Biochemist: What surface of the target does this binder cover?

Structural biologist: The target is a family 19 glycoside hydrolase from Gammaproteobacteria. The binder, a 63-residue minibinder with three helices, covers a mix of helices and loops offering a hydrophobic patch, basic side chains and exposed backbone. Every structure and effect we discuss is predicted, with no binding measurements involved.

Biochemist: Here is the target sequence: MSIELTSEQLAEIMPKAKSENIDFYLPAINSQLSNFAIDTPLRVAHYIAQIAHESGSFRYKVENLNYSANALRAVFSKYFPDDDSADAHARQPEKIANVVYANRMGNGDTASGEGWQYRGRGLIQLTGKENYEKCGLSLGLDLIAQPELLEDDPDAAVGAACWYWDSRQLNEYADEDDIKAITRRINGGYNGLDDRQAYLERAKQVLNIN

And here is the starting binder: MTDEEFRVARSAMAQLSRSAPPSPEDHAFFDRLEEMLKSGTATTEELQKLFNDLLDLQDRKQQ

Here is the predicted structure of the unmutated complex.
Amino acid sequence: MSIELTSEQLAEIMPKAKSENIDFYLPAINSQLSNFAIDTPLRVAHYIAQIAHESGSFRYKVENLNYSANALRAVFSKYFPDDDSADAHARQPEKIANVVYANRMGNGDTASGEGWQYRGRGLIQLTGKENYEKCGLSLGLDLIAQPELLEDDPDAAVGAACWYWDSRQLNEYADEDDIKAITRRINGGYNGLDDRQAYLERAKQVLNIN
Amino acid sequence: MTDEEFRVARSAMAQLSRSAPPSPEDHAFFDRLEEMLKSGTATTEELQKLFNDLLDLQDRKQQ
Repeated sequence: MSIELTSEQLAEIMPKAKSENIDFYLPAINSQLSNFAIDTPLRVAHYIAQIAHESGSFRYKVENLNYSANALRAVFSKYFPDDDSADAHARQPEKIANVVYANRMGNGDTASGEGWQYRGRGLIQLTGKENYEKCGLSLGLDLIAQPELLEDDPDAAVGAACWYWDSRQLNEYADEDDIKAITRRINGGYNGLDDRQAYLERAKQVLNIN
Repeated sequence: MTDEEFRVARSAMAQLSRSAPPSPEDHAFFDRLEEMLKSGTATTEELQKLFNDLLDLQDRKQQ
């Protein structure tokens, strides 16, 4: 039997989630996870825990980038080394994205507009033209031409999150119940581990895992 | 550091970590950033240096 989640189960896993966001993704979750072998209670529990953390309980669909001049100088001083450059970009998400994501992740230069065009979207905040292209090829979607599908189409958003999970080979770590290894392969470190653990605990209860 | 600076730093760290599967060098670097952000005692200059180093690391991986 395949595992099928209910809206009540997702609401228990994500008690702060809005019901409309659960309803938006639920059919796609139930239709797509098995295509990526995310088909045991333990694999599903770990998968849901990670995407819940990454998406803020399904809240965030697209990267904001609405940064102050002070934040630009603190985090992106490589690109904004003085007050004039930071002030010229402050609170202008498109300008910021096109500078900070220029010439990385397969994006063109600042003038290309591709930093903004391929900014983080969806349940796992897929970022960068190369990643959009690879994901699109895997899903049979033209995500280069239609990057907004990752925020507007629940099938694309869930499919991309499943593709990302599969591309990082996370099923085998879920089988070992190894949330630290999964987190490290997604995050590079352990950012948010306590929050991910709390989601996982609730997911295990909902799916009757000991 | 301000709450906004922390949030932007965490967001930037997360986005940069998703560009490719992390390498051992990435792990050590993200561990340093996470420790710095959790401490609450990091200076803006320390944050700037670590993010400049992270961006340089990511640029090398593109070539």

What happens when the binder gets R10Q, S11W and P21Q?

Structural biologist: That is a large predicted loss. Originally, Arg10 in the first helix hydrogen-bonds to the target's Asn191, Ser11 grazes its Tyr67, and the loop residue Pro21 rests against its Arg168. The mutant cannot be placed reliably, so contacts cannot identify the cause. The starting design remains our template, the best so far.

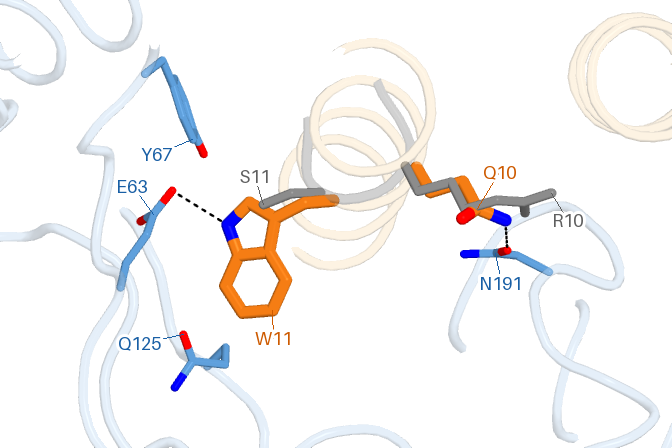
S11W and R10Q near target Tyr67 and Asn191, with old side chains gray, new ones orange and target residues blue. The close-ups each come from a single predicted structure, whose polar contacts are dashed; the text follows the consensus of the predictions, so the two can differ.

Biochemist: What about E4L, H27R and E34Q?

Structural biologist: They are predicted to destabilize the complex greatly. Binder Glu4 hydrogen-bonds to target Ser68 and pairs with its Arg91, neither of which a leucine side chain can do. In the second helix, His27 lies against target Arg184 and Gly188, while Glu34 hardly participates. The mutant's position is again uncertain, leaving its contacts unknown.

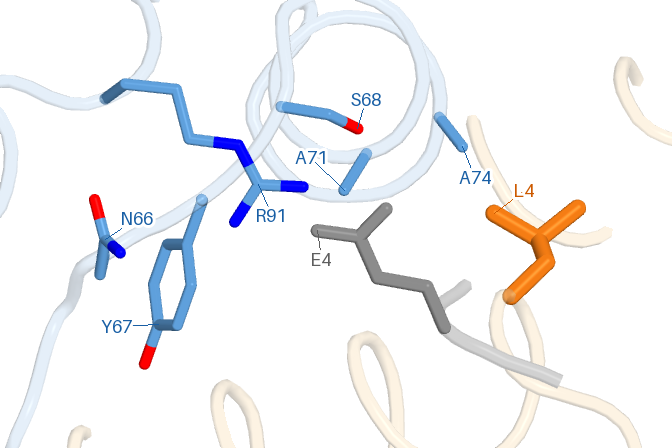
E4L, laid onto the earlier design's pose, near target Ser68, Ala71 and Arg91.

Biochemist: How do E5V, P22R and T44I fare?

Structural biologist: They give a predicted gain, and this mutant becomes the template. In the binder's loop, Pro22 simply leans on target Arg185 and Gly188. Arginine hydrogen-bonds to the target backbone at Arg185 and Ile186, despite approaching the like-charged Arg168. Proline has no donor, so these bonds plausibly help. Binder Val5 and Ile44 also meet target Ala74 with greasier side chains than before, so no single change gets the credit.

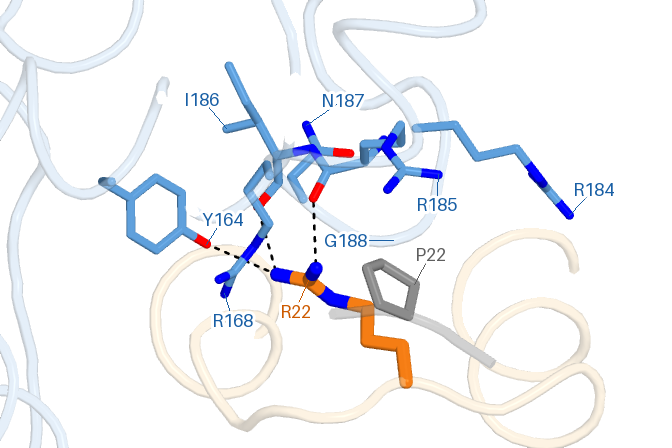
P22R with target Arg168, Arg185, Ile186 and Gly188.

Biochemist: And adding R10Y and Q15N in the first helix?

Structural biologist: The pair is predicted to stabilize the complex, and both are carried forward. Where arginine bonds only to target Asn191, tyrosine fits against its Asn187 and Asn191 and hydrogen-bonds to Asn187 and the backbone from Gly189 to Asn191. The shorter amide at binder position 15 trades bonds to target Gln125 and Thr127 for bonds to Glu63 and Tyr101. Either may offer a better polar fit.

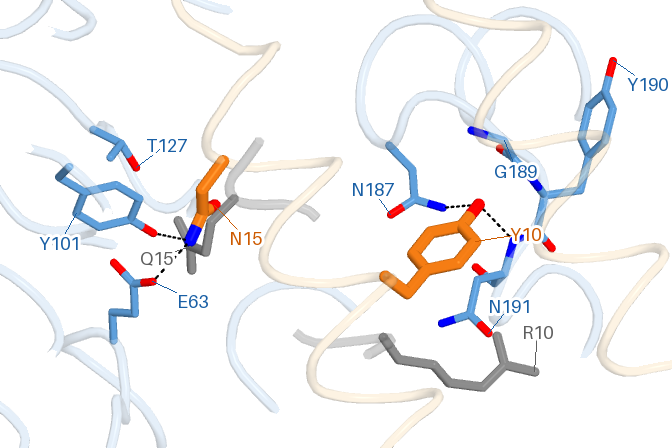
Q15N and R10Y with target Glu63, Tyr101, Asn187 and Asn191.

Biochemist: What do A9I, R22Y and D59W do?

Structural biologist: They bring a large predicted loss. In the third helix, Asp59 forms salt bridges with target Lys78 and Arg104, whereas tryptophan merely touches its Asn103. Binder Tyr22 keeps the backbone bond to target Ile186 but drops that to Arg185, and Ile9 still meets target Val75. The added bulk apparently cannot replace those polar contacts.

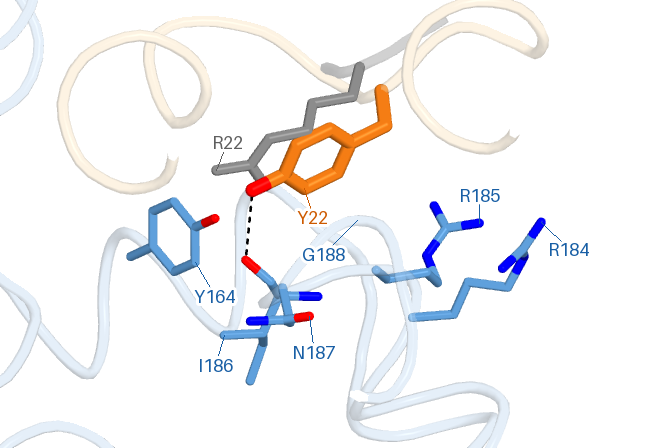
R22Y beside target Arg185, Ile186, Asn187 and Gly188.

Biochemist: How about R32K with Q62M?

Structural biologist: This mutant is predicted to destabilize the complex. Binder position 32 has no lasting contact either way, while Met62 settles against target Asn103 and Arg104, where glutamine only skims the surface. Elsewhere, binder Tyr10 loses its hold on target Asn187. The local contacts don't explain the outcome.

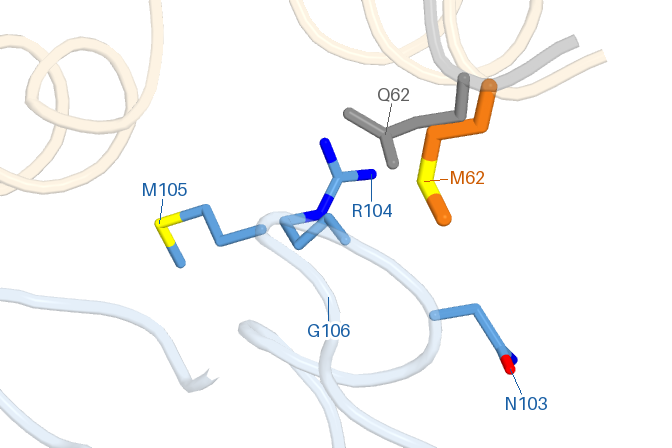
Q62M with target Asn103, Arg104, Met105 and Gly106.

Biochemist: What comes of V8I and N15F?

Structural biologist: A large predicted loss. Phenylalanine reaches target Phe76, Val100 and Tyr101 but gives up asparagine's hydrogen bonds, which may matter more than the new hydrophobic contact. Binder position 8 shifts from target Tyr67 and Ala71 toward Ala74, and binder Glu4 loses its bonds to target Ser68 and Arg91.

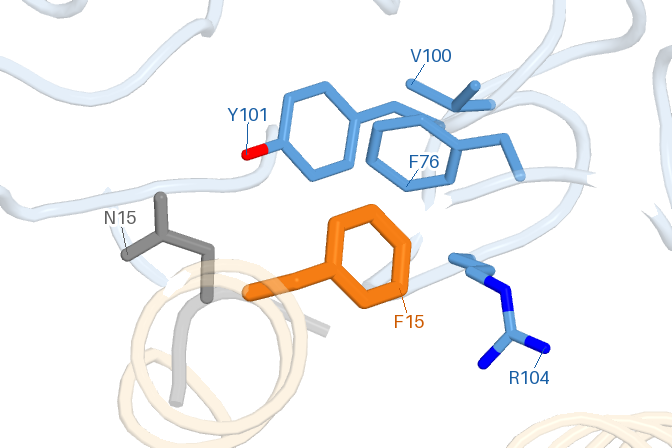
N15F, with the old binder laid onto the new pose, near target Phe76, Val100 and Tyr101.

Biochemist: Suppose the changes are V8L, R22P and Q48K?

Structural biologist: Together they are predicted to destabilize the complex severely. Restoring proline removes arginine's backbone bonds. In the third helix, Gln48 bonds to the backbone of target Arg73, whereas lysine loses that bond and brings a positive charge near the arginine, probably unfavorably. Binder Leu8 keeps valine's partners and adds target Phe76.

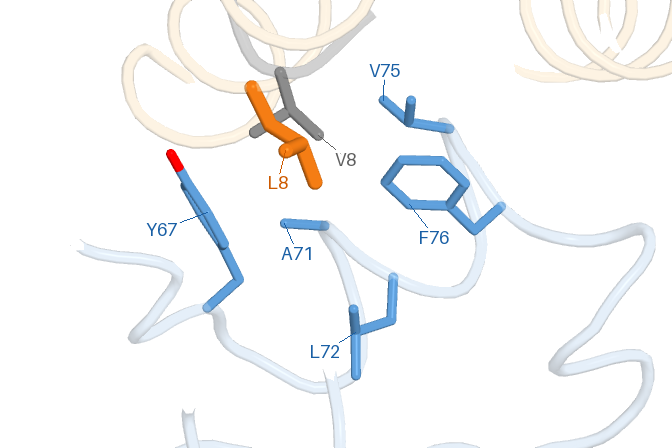
V8L among target Tyr67, Ala71, Val75 and Phe76.

Biochemist: And T2I, Q48N and D59S?

Structural biologist: The predicted loss is again large. Binder Ser59 cannot make aspartate's salt bridges, a likely cost. Asn48 bonds to target Ala74 and Ser77 instead of Arg73, and binder position 2 hardly engages in either form. Binder Tyr10 also loses its bonds to the target backbone.

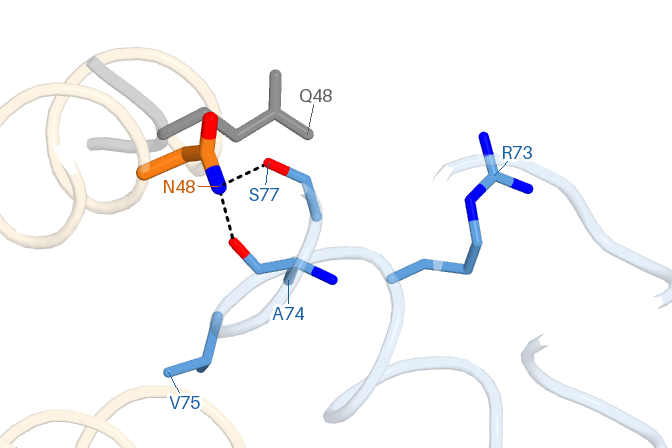
Q48N with target Arg73, Ala74 and Ser77.

Biochemist: What is predicted for V5Q and H27Y?

Structural biologist: Essentially no change, so the template stays. Binder Gln5 keeps contact with target Ala74 and adds a hydrogen bond to its Asn70. Tyrosine covers target Arg184 and Gly188 as histidine does, without the backbone bond. These differences may cancel or simply matter little.

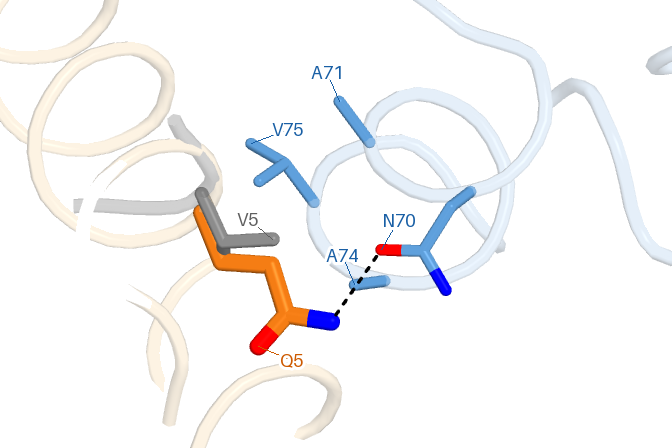
V5Q near target Asn70 and Ala74.

Biochemist: How do S17T, L37Y and Q62M compare?

Structural biologist: They yield a predicted gain, and all three join the template. Near the binder's end, Met62 lies along target Arg104, whose long hydrocarbon stem suits methionine; glutamine only brushes target Met105 and Gly106. Binder positions 17 and 37 make no persistent contact before or after. Since Q62M also appears in a predicted loss, the contacts leave this gain largely unexplained.

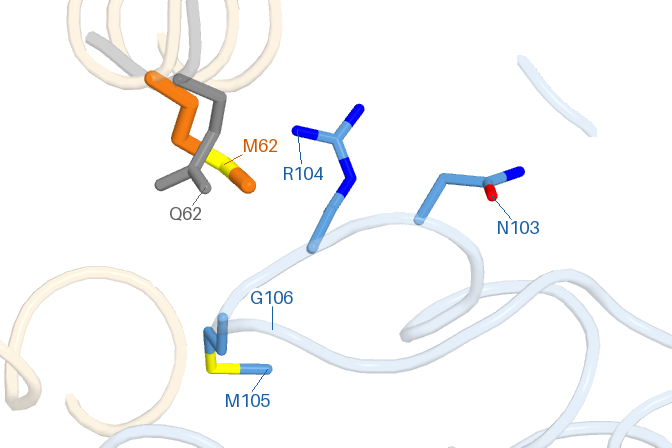
Q62M beside target Arg104 and Met105.

Biochemist: What about F29L, R32K and D56E?

Structural biologist: Predicted stability is about the same, and the changes are not kept. Binder positions 29 and 32 remain out of steady contact. Glu56 loses aspartate's salt bridge to target Lys78, suggesting that this particular bridge is dispensable.

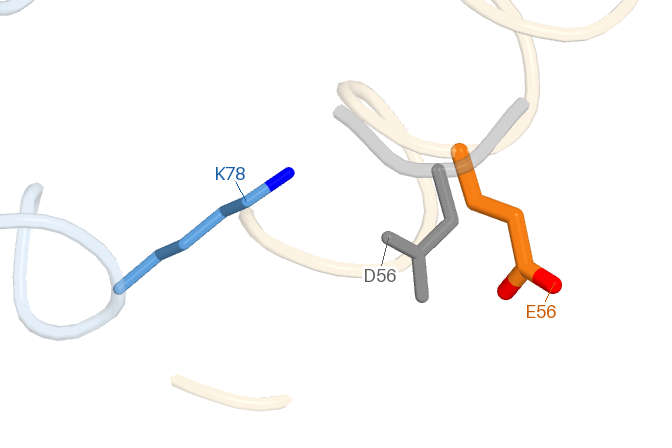
D56E and target Lys78.

Biochemist: And P21V, F30Y and E34K?

Structural biologist: These are predicted to destabilize the complex strongly. In the current template, binder Phe30 covers target Gly188 and Gly189, and binder Glu34 bonds to the backbone of target Tyr190 and Asn191. Tyrosine loses the glycine contacts, lysine bonds only to Asn191, and valine loosens proline's contact with target Arg168. The grip on this glycine-rich loop seems to suffer.

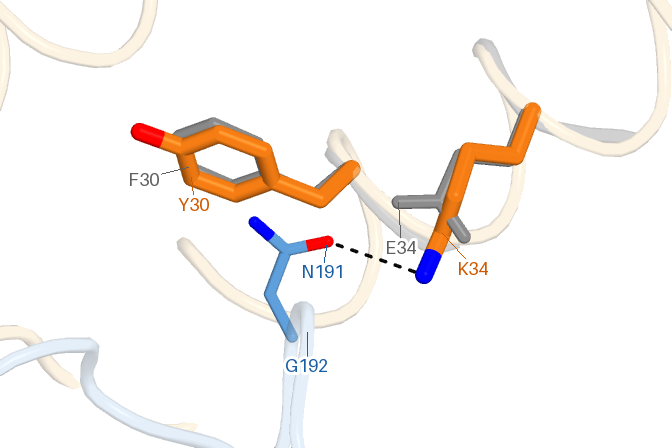
E34K and F30Y, with the old binder laid onto the new pose, near target Asn191 and Gly192.

Biochemist: Where do A9I, R22P and E34Q lead?

Structural biologist: To a predicted loss. Binder Pro22 again lacks the bonds to target Arg185 and Ile186, and Gln34 scarcely reaches target Asn191. Isoleucine touches target Val75 just as alanine does. Lost hydrogen bonding to the target backbone is a reasonable explanation.

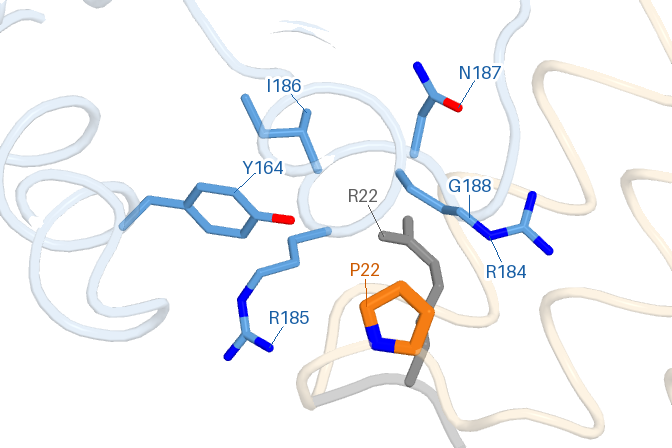
R22P with target Arg185, Ile186 and Gly188.

Biochemist: What does V8I do alongside E34F?

Structural biologist: The prediction is roughly neutral, so the template stands. Binder Ile8 retains only target Tyr67 of valine's partners, and phenylalanine gives up glutamate's backbone bonds. Binder Glu34 thus looks less important than its contacts imply. This also points toward N15F in the earlier mutant containing V8I, though the backgrounds differ.

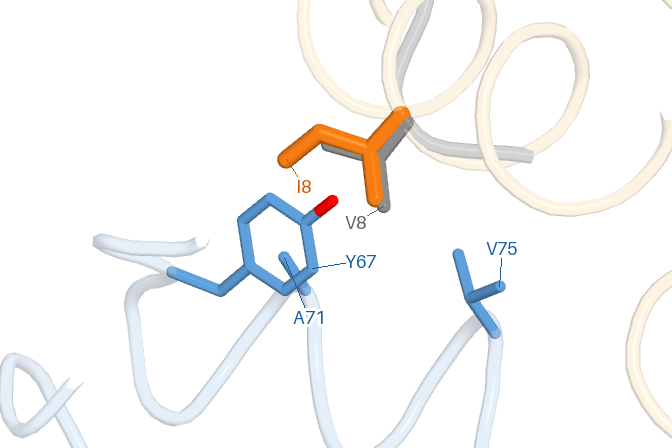
V8I near target Tyr67, Ala71 and Val75.

Biochemist: How about F51D, D59N and M62E in the third helix?

Structural biologist: That combination carries a large predicted loss. Binder Phe51 sits against target Val75 and Phe76. Aspartate stays there and bonds to target Ser77, but a charge on that hydrophobic patch is probably costly. Binder Asn59 also forfeits the salt bridges, and Glu62 makes only glancing contact with target Arg104.

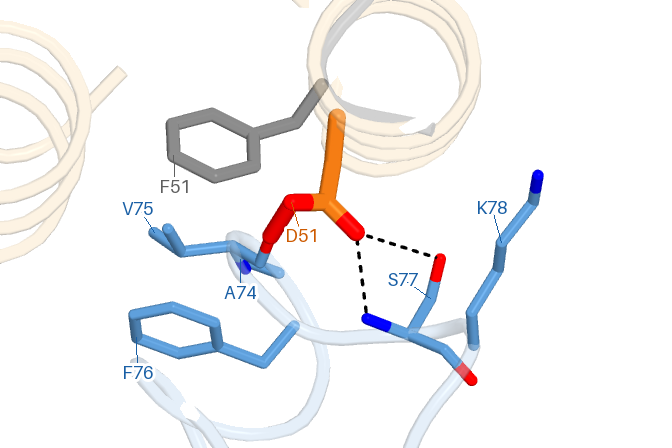
F51D with target Val75, Phe76 and Ser77.

Biochemist: What follows from A9T, H27N and F30S?

Structural biologist: The complex is predicted to be much less stable. Binder Ser30 bonds to the backbone of target Asn187 but leaves its Gly188 and Gly189, and binder Asn27 loses histidine's bond to Gly188. Threonine still meets target Val75. Glycines expose flat backbone that suits a ring, so removing both rings may be the problem.

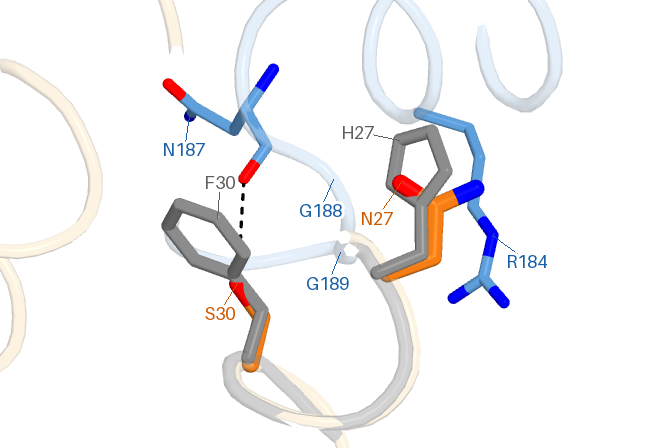
H27N and F30S with target Arg184, Asn187, Gly188 and Gly189.

Biochemist: And L16F, F51W and D56L?

Structural biologist: A predicted loss. The larger side chains keep their predecessors' partners, target Tyr101 for Phe16 and target Val75 and Phe76 for Trp51, and Phe16 adds target Arg104. Leucine drops the bridge to target Lys78, but so does the tolerated D56E. Bulk may disturb the fit, since binder Tyr10 and Arg18 lose some backbone bonding.

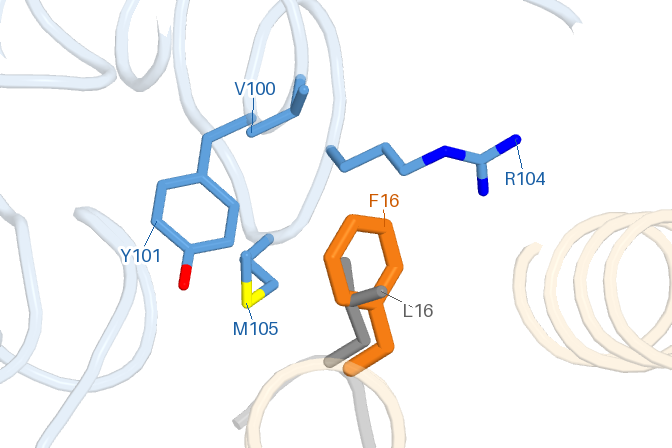
L16F near target Tyr101 and Arg104.

Biochemist: Which design comes out best overall?

Structural biologist: The template carrying E5V, R10Y, Q15N, S17T, P22R, L37Y, T44I and Q62M. It shows a large predicted gain over the start, with a confidently modelled interface. Its sequence is: MTDEVFRVAYSAMANLTRSAPRSPEDHAFFDRLEEMYKSGTATIEELQKLFNDLLDLQDRKMQ

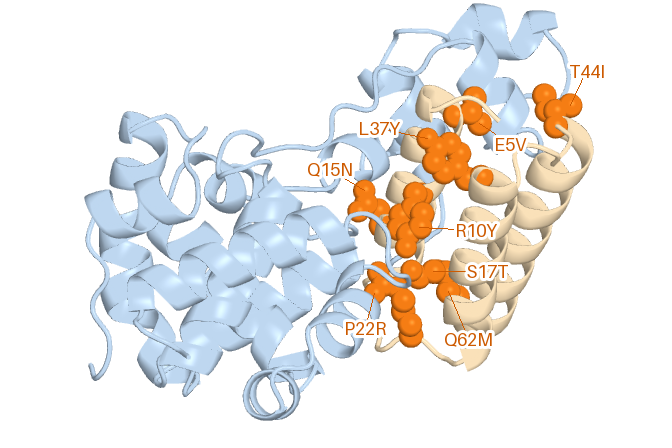
The whole final complex, with the target pale blue, the binder pale orange and side chains that differ from the start as orange spheres.

Biochemist: So what does this target want from a binder?

Structural biologist: The predictions favor hydrogen bonds and flat rings along the target's stretch from Arg184 to Asn191, supplied by binder Tyr10, Arg22, Phe30 and a histidine or tyrosine at 27. They favor a small amide at binder position 15, facing target Glu63 and Tyr101. The target's patch from Ala74 to Phe76 suits hydrophobic partners such as binder Val8, Ile44 and Phe51, while target Lys78 and Arg104 suit binder Asp59, whose every replacement accompanies a large predicted loss.

The predictions argue against proline at binder position 22, a bulky ring at 15, a positive charge facing target Arg73 and an acid on the hydrophobic patch. Binder positions 5, 34 and 56 look more forgiving. Because the changes come in groups, each of these preferences remains an inference.